# Reviewing a nanobody designed against a TfoX/Sxy family protein

A phenylalanine on a loop, directly after another on a strand, formed the centre of this site on a TfoX/Sxy family protein from Pseudomonadota. All structures and outcomes here were computed by a prediction model, not measured, and real binding may differ.

Target sequence: MTPSTEYTEYVLEFLEPIGPVRTGRFFGGVGISYGAVQFAMIMGNSLYFAVDEGSRKKYEQAGMQPFSYMTKKGRIHVRRYFELPEDILADSEQLRLWARESMQVASKTKQSDKPVNQPRLKQRVG

Starting nanobody: EVQLVESGGRLVRTGGSLRLSCAASGDTFRIYRTGWFRQAPGKEREVVAEIAGAPEMIWHADFVKGRFTISRDNAKNTVYLQMNSLKPEDTAVYYCAANLNELNLAGFDHWGQGTQVTVSS

Here is the predicted structure of the unmutated complex.
Amino acid sequence: MTPSTEYTEYVLEFLEPIGPVRTGRFFGGVGISYGAVQFAMIMGNSLYFAVDEGSRKKYEQAGMQPFSYMTKKGRIHVRRYFELPEDILADSEQLRLWARESMQVASKTKQSDKPVNQPRLKQRVG
Amino acid sequence: EVQLVESGGRLVRTGGSLRLSCAASGDTFRIYRTGWFRQAPGKEREVVAEIAGAPEMIWHADFVKGRFTISRDNAKNTVYLQMNSLKPEDTAVYYCAANLNELNLAGFDHWGQGTQVTVSS
Repeated sequence: MTPSTEYTEYVLEFLEPIGPVRTGRFFGGVGISYGAVQFAMIMGNSLYFAVDEGSRKKYEQAGMQPFSYMTKKGRIHVRRYFELPEDILADSEQLRLWARESMQVASKTKQSDKPVNQPRLKQRVG
Repeated sequence: EVQLVESGGRLVRTGGSLRLSCAASGDTFRIYRTGWFRQAPGKEREVVAEIAGAPEMIWHADFVKGRFTISRDNAKNTVYLQMNSLKPEDTAVYYCAANLNELNLAGFDHWGQGTQVTVSS
């Protein structure tokens, strides 16, 4: 599951023209962000982009699968992250478009995610 | 603010089992992921396991090879590390840590004080 340094550098070279990305540890892999938004991750030697209900369709149509991992209770699919098609990674214009979409998705998902025990925001005065 | 308190560390014999607890208090609704780390004397701190709840993600470092299991009890705001088949090399101070912002890739923002686990021959 740990990405190779070589694969991580390879991915970052393709992402460099999009702008300043940052990397960090994320669940045994590498999280990738643009500004304050994590839009991608590397797990093993595969690159995944954040998706939502609307954007997921084109990943599925390209035959991509969600990130998954094995637990004692079975395989868990993380449908928020789908593998990026290799032909998209290799096409700089398409990569820019898909990355920008993923950044927008990740920003919206963050705003809508709540921890299970989180009370709703109820304050109007501040 | 979030506060984390570890408990459960003690001396155990090789082959034994131990469960560590990480109790969270304060603004616990802000916690997006929790991790267990350990640091043995003279060694760098290393990540042992991580868990998040929305969506659920769980990961364990290879060196614990199914011996350790991270879990969470949302009702108690507590994350556990079940440690089985303990070895002397598992001797370390174990820390829990929380990330309040999934976008902070530098890692974890809040840390507990640590709990000592010592595994004897």

Numbering is sequential along each chain and follows no antibody scheme. In the starting model, binder Arg33, Glu50, Ala52, Met57 and Trp59 surrounded that loop residue, target Phe27. Each variant edited the parent, meaning the best binder so far.

## 1. I51Y+P55A

In CDR2, Ile51 grazed target Phe27, and Pro55 rested against target Val78 and Arg80. The modelled interface after I51Y+P55A was plausibly less stable, and the parent was kept. No reliable pose emerged, so contacts could not explain the decline.

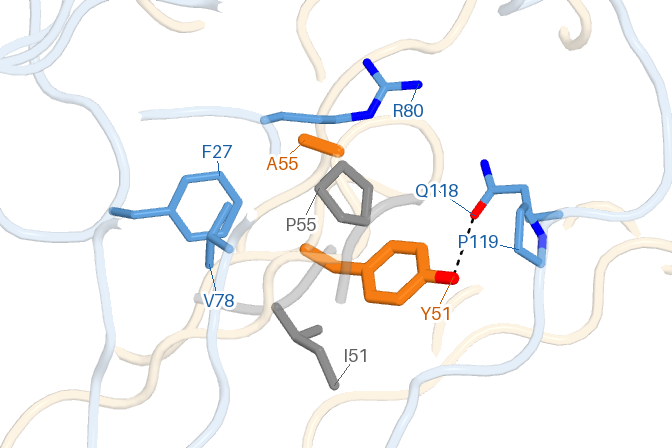
I51Y+P55A with target Phe27, Val78 and Arg80, showing old side chains in gray, new ones in orange and target residues in blue. Dashes in these pictures mark polar contacts in a single prediction; only those that persist from model to model count as bonds in the text.

## 2. A52M+N101D

Ala52 in CDR2 lay against target Phe27, while Asn101 in CDR3 brushed target Lys110. The pair appeared highly beneficial to predicted binding and was carried forward.

Met52 reached both Phe26 and Phe27 of the target, while Asp101 still only brushed Lys110. The pose shifted, and binder Leu103 left target Val37. A flexible, nonpolar methionine probably covered the two rings better than alanine, although neither edit was tested alone.

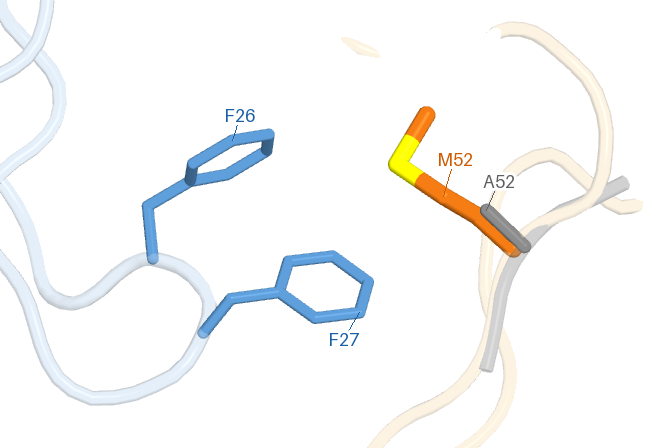
A52M with target Phe26 and Phe27.

## 3. R33K+E50R

Arg33 in CDR1 and Glu50 in CDR2 hydrogen-bonded to the target backbone at Arg25 and Phe27, respectively. With R33K+E50R, the nanobody was predicted to bind far more loosely than the parent. It could not be placed reliably. Lysine is shorter than arginine, and arginine cannot replace glutamate as an acceptor, so either bond may have suffered.

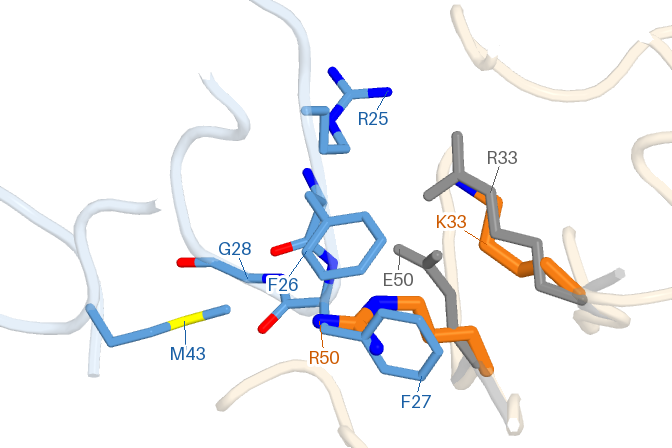
R33K+E50R laid onto the parent's pose, with target Arg25, Phe26 and Phe27.

## 4. A54S+L105F

Ala54 in CDR2 skimmed target Arg80 and Asp113, and Leu105 in CDR3 sat on target Gly24, Gly31 and Ile32. The computed interface was plausibly less stable after these edits.

Ser54 kept the same faint contacts, while Phe105 met target Thr23, Gly24, Gly31 and Ser33. The binder moved, and its Glu50 lost the hydrogen bond to target Phe27, perhaps to make room for the ring.

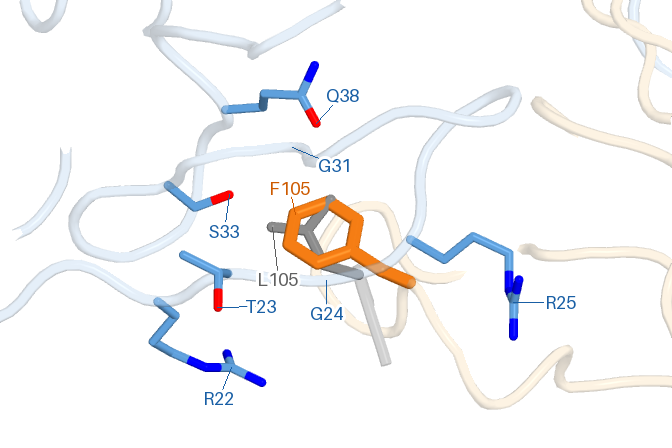
L105F with target Thr23, Gly24, Gly31 and Ser33.

## 5. Y32K+L103F

Tyr32 in CDR1 and Leu103 in CDR3 made only light contact, with target Phe26 and Lys110 respectively. Y32K+L103F appeared severely detrimental to predicted binding.

Lys32 formed a salt bridge with target Asp113, and Phe103 reached target Gln38, Tyr81 and Ala106. In the shifted pose, however, binder Arg33 lost its hydrogen bond and Pro55 left target Val78 and Arg80. The new contacts apparently did not repay those losses.

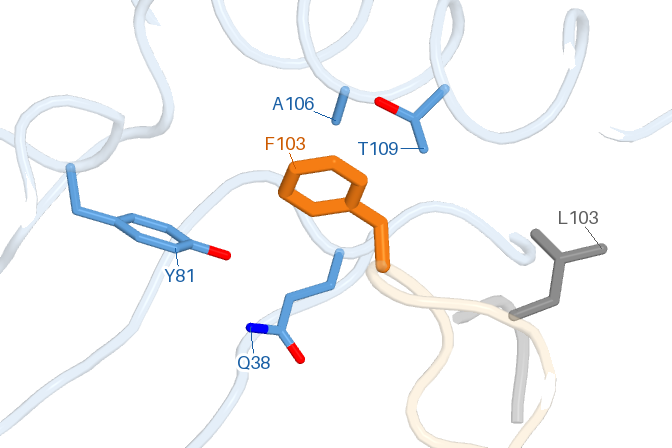
L103F with target Gln38, Tyr81 and Ala106, the parent laid onto the variant's pose.

## 6. L105F

This edit changed only Leu105, which lay on target strand residues Gly24, Gly31 and Ile32. The variant was expected to hold the target more loosely than the parent did.

The pose moved, and Phe105 added target Thr23, Ser33 and Gln38 but lost Ile32. This edit alone could thus account for the decline in variant 4. A rigid ring may fit these strands less well than leucine.

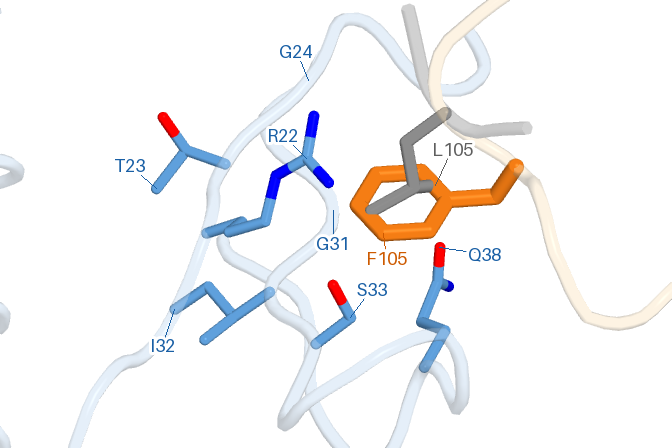
L105F with target Gly24, Gly31, Ile32 and Gln38.

## 7. E56P+L103V

The backbone of Glu56 in CDR2 hydrogen-bonded to target Tyr69, and Leu103 grazed target Lys110. After E56P+L103V, the predicted interface was plausibly much less stable.

Pro56 kept the bond, and Val103 lay against target Val37 and Lys110. Yet the binder shifted, its Pro55 losing target Val78 and Arg80 and its Ile58 losing a backbone bond to Tyr69. A second consecutive proline may have constrained CDR2, though the edits were not separated.

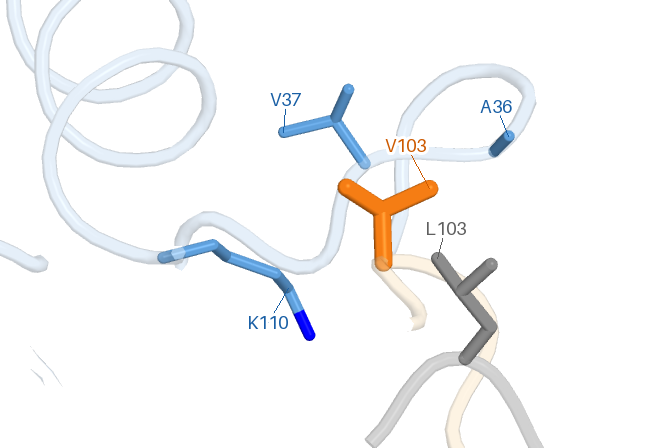
L103V with target Ala36, Val37 and Lys110.

## 8. P55E+W59H

In CDR2, Pro55 touched target Val78 and Arg80, while Trp59 covered target Phe27 and Gly28. These edits appeared very harmful to modelled binding. No dependable pose was found. Both made a largely nonpolar contact residue more polar, a possible cause that could not be assigned to either one.

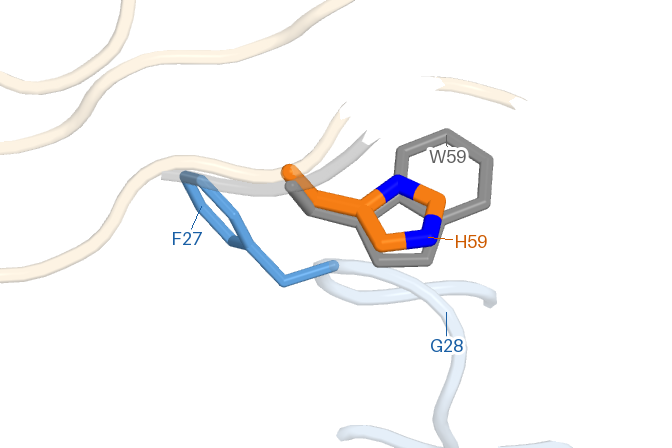
W59H with target Phe27 and Gly28.

## 9. E56L

Binder Glu56 held target Tyr69 through a backbone hydrogen bond. With E56L, the nanobody was predicted to bind much like the parent, which was retained. Leu56 preserved the bond, and binder Leu105 gained target Gln38. The side chain probably mattered little because the main chain made the contact.

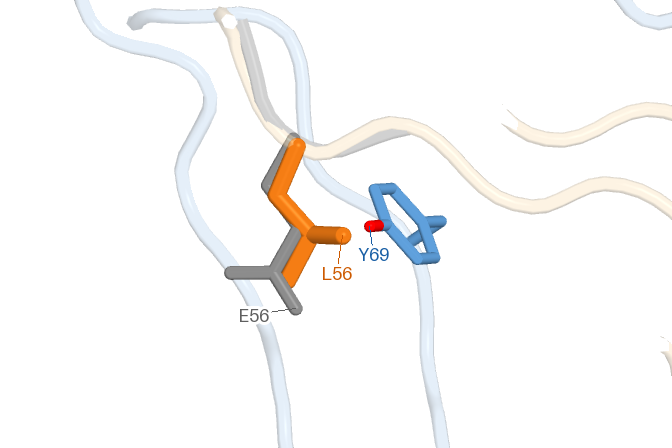
E56L with target Tyr69.

## 10. Y32L

Binder Tyr32 lay just within reach of target Phe26. The modelled interface after Y32L was plausibly far less stable.

Leu32 only skimmed target Lys110. As in variant 5, the binder moved, losing the Arg33 hydrogen bond and the Pro55 contacts. This suggested that the tyrosine supported the binding loops despite its small share of the interface.

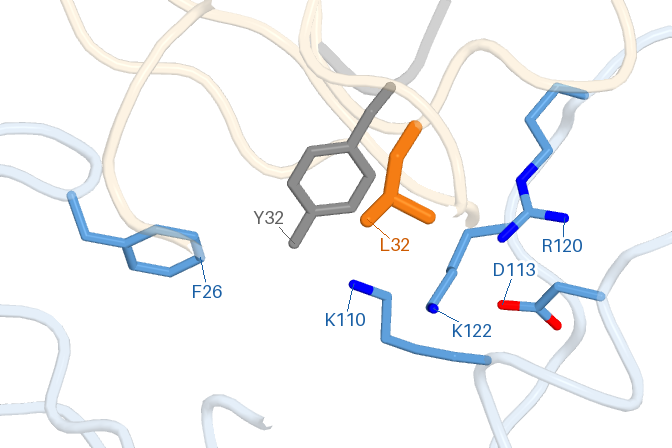
Y32L with target Phe26, Lys110 and Asp113.

## 11. Y32V

The same CDR1 tyrosine, at the edge of target Phe26, became valine. The edit appeared strongly detrimental to computed binding.

Val32 made no lasting target contact. In the altered pose, binder Pro55 traded target Val78 and Arg80 for Ile76, and binder Met57 traded Val78 for Tyr69. Hydrophobicity alone seemed unable to replace the tyrosine.

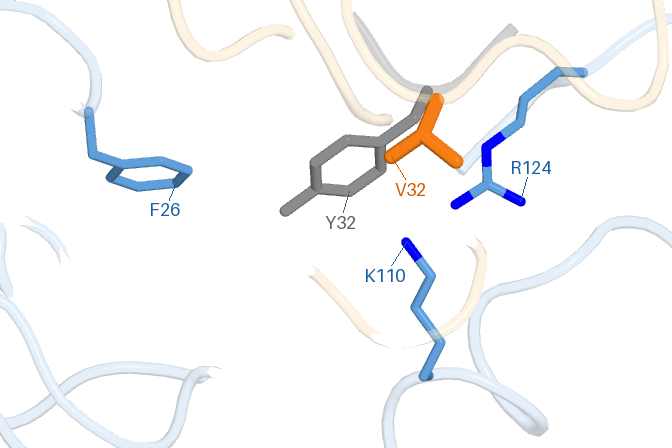
Y32V with target Phe26, Lys110 and Arg124.

## 12. I51K+L103D

Binder Ile51 and Leu103 lightly touched target Phe27 and Lys110, respectively. With both made charged, the nanobody was expected to bind much more loosely. The model settled on no trustworthy pose. Lysine may have disturbed packing within the nanobody, but there were no contacts to confirm this.

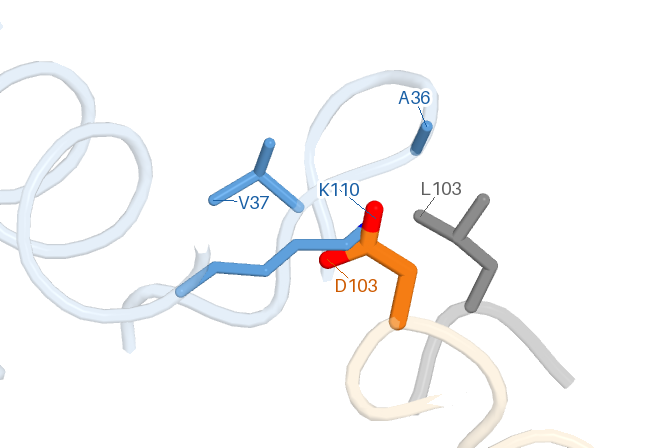
L103D laid onto the parent's pose, with target Ala36, Val37 and Lys110.

## 13. L103G

This edit removed the side chain of Leu103, which had brushed Lys110 on a target helix. The predicted interface was plausibly more stable, and the variant became the parent, now carrying A52M+N101D+L103G.

Gly103 lightly touched target Ser33, Ala36, Val37 and Gln38. Such faint contacts explained little, but shedding a poorly used side chain and freeing the backbone may have let CDR3 settle more comfortably.

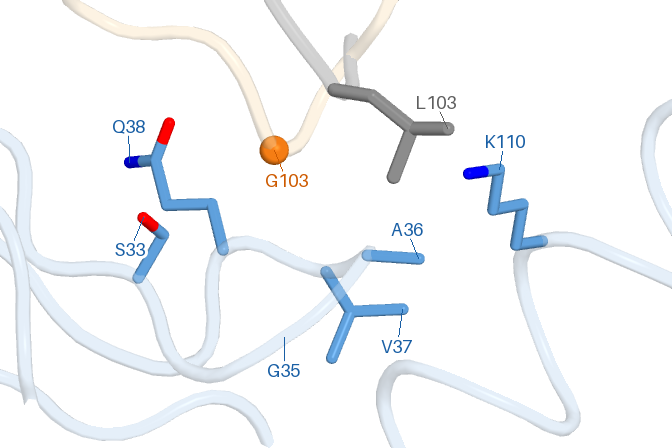
L103G with target Ser33, Ala36, Val37 and Gln38.

## 14. G26F+F29Y

In CDR1, Gly26 had no consistent target contact, and Phe29 grazed target Gln118. Together the edits appeared highly detrimental to predicted binding.

Neither new residue engaged the target steadily. The pose changed, with binder Pro55 leaving target Val78 and Arg80 and binder Met57 leaving target Phe26. The harm was probably indirect, through the shape of CDR1.

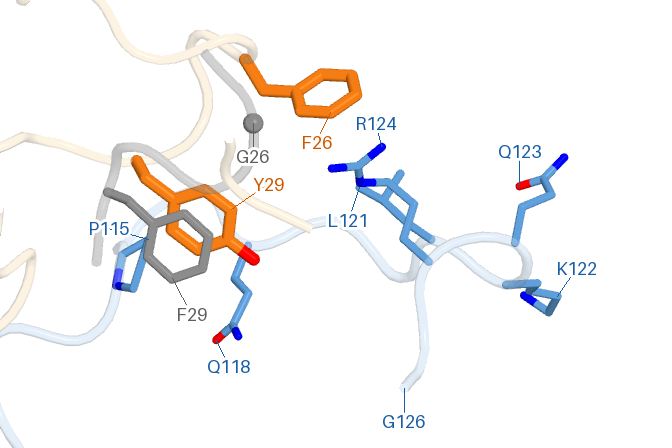
G26F+F29Y with target Pro115, Gln118 and Leu121.

## 15. E56L

In this parent, Glu56 only skimmed target Tyr69 and Val78. With E56L, the binder was modelled to hold the target about as tightly as before, and the edit was not adopted. Leu56 made a backbone hydrogen bond to Tyr69 without evident gain, again suggesting a minor role for this side chain.

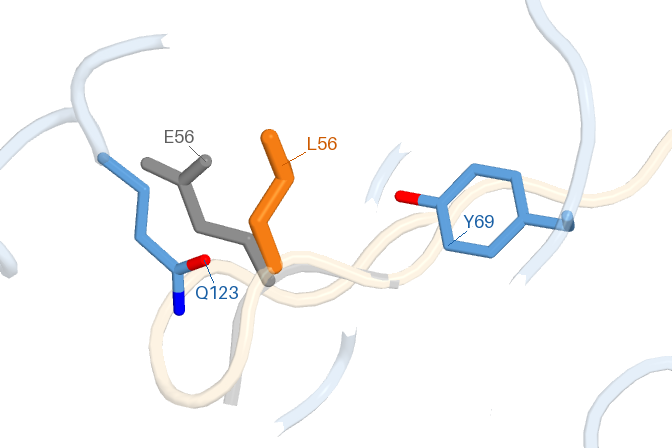
E56L with target Tyr69 and Gln123.

## 16. Y32V

Binder Tyr32 now brushed target Gln38 as well as Phe26. After Y32V, the computed interface was plausibly much less stable. Val32 found no steady partner, and the binder shifted, again pulling its Pro55 off target Val78 and Arg80. The apparent need for tyrosine had survived the change in CDR3.

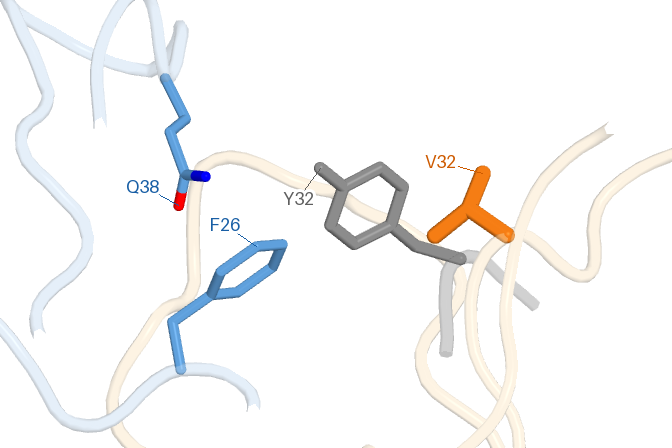
Y32V with target Phe26 and Gln38.

## 17. E102G+L105M

In CDR3, Glu102 lay against target Lys110, and Leu105 spanned target Thr23, Gly24, Phe26, Gly31, Ile32 and Ser33. The pair appeared detrimental to modelled binding, and the parent stood.

In a shifted pose, Gly102 merely grazed target Ala36, while Met105 met target Phe26 and Gln38. Losing the acid beside Lys110 or leucine's fit on the strands could each have contributed.

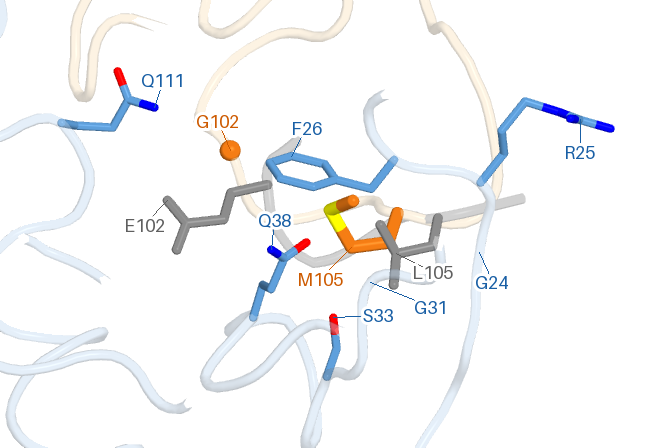
E102G+L105M with target Gly24, Phe26, Gly31 and Gln38.

## The final design and what the target wants

The best design was variant 13, carrying A52M+N101D+L103G. It was predicted to bind far better than the starting nanobody, with a confidently modelled interface.

Final sequence: EVQLVESGGRLVRTGGSLRLSCAASGDTFRIYRTGWFRQAPGKEREVVAEIMGAPEMIWHADFVKGRFTISRDNAKNTVYLQMNSLKPEDTAVYYCAANLDEGNLAGFDHWGQGTQVTVSS

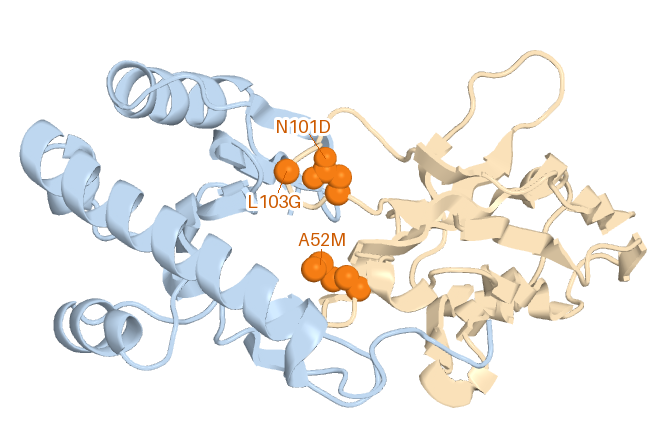
The final complex, with the target pale blue, the binder pale orange and the edits A52M+N101D+L103G as orange spheres.

The predictions favored large nonpolar side chains around target Phe26 and Phe27, supplied by binder Met52, Met57 and Trp59, with binder Arg33 and Glu50 hydrogen-bonding to the nearby target backbone. On the flanks, they favored binder Pro55 against target Val78 and Arg80, the binder's Ile58 backbone bonded to target Tyr69, and binder Glu102 beside target Lys110. On the strands around target Gly24 and Gly31, leucine suited binder position 105 better than phenylalanine.

Elsewhere in the binder, the models preferred tyrosine at 32 and glycine at 103, and accepted either glutamate or leucine at 56. They argued against treating a lightly contacting residue as free to change. Above all, they disfavored edits that pulled binder Pro55 off target Val78 and Arg80, a loss that always accompanied much weaker predicted binding, even when new contacts formed elsewhere.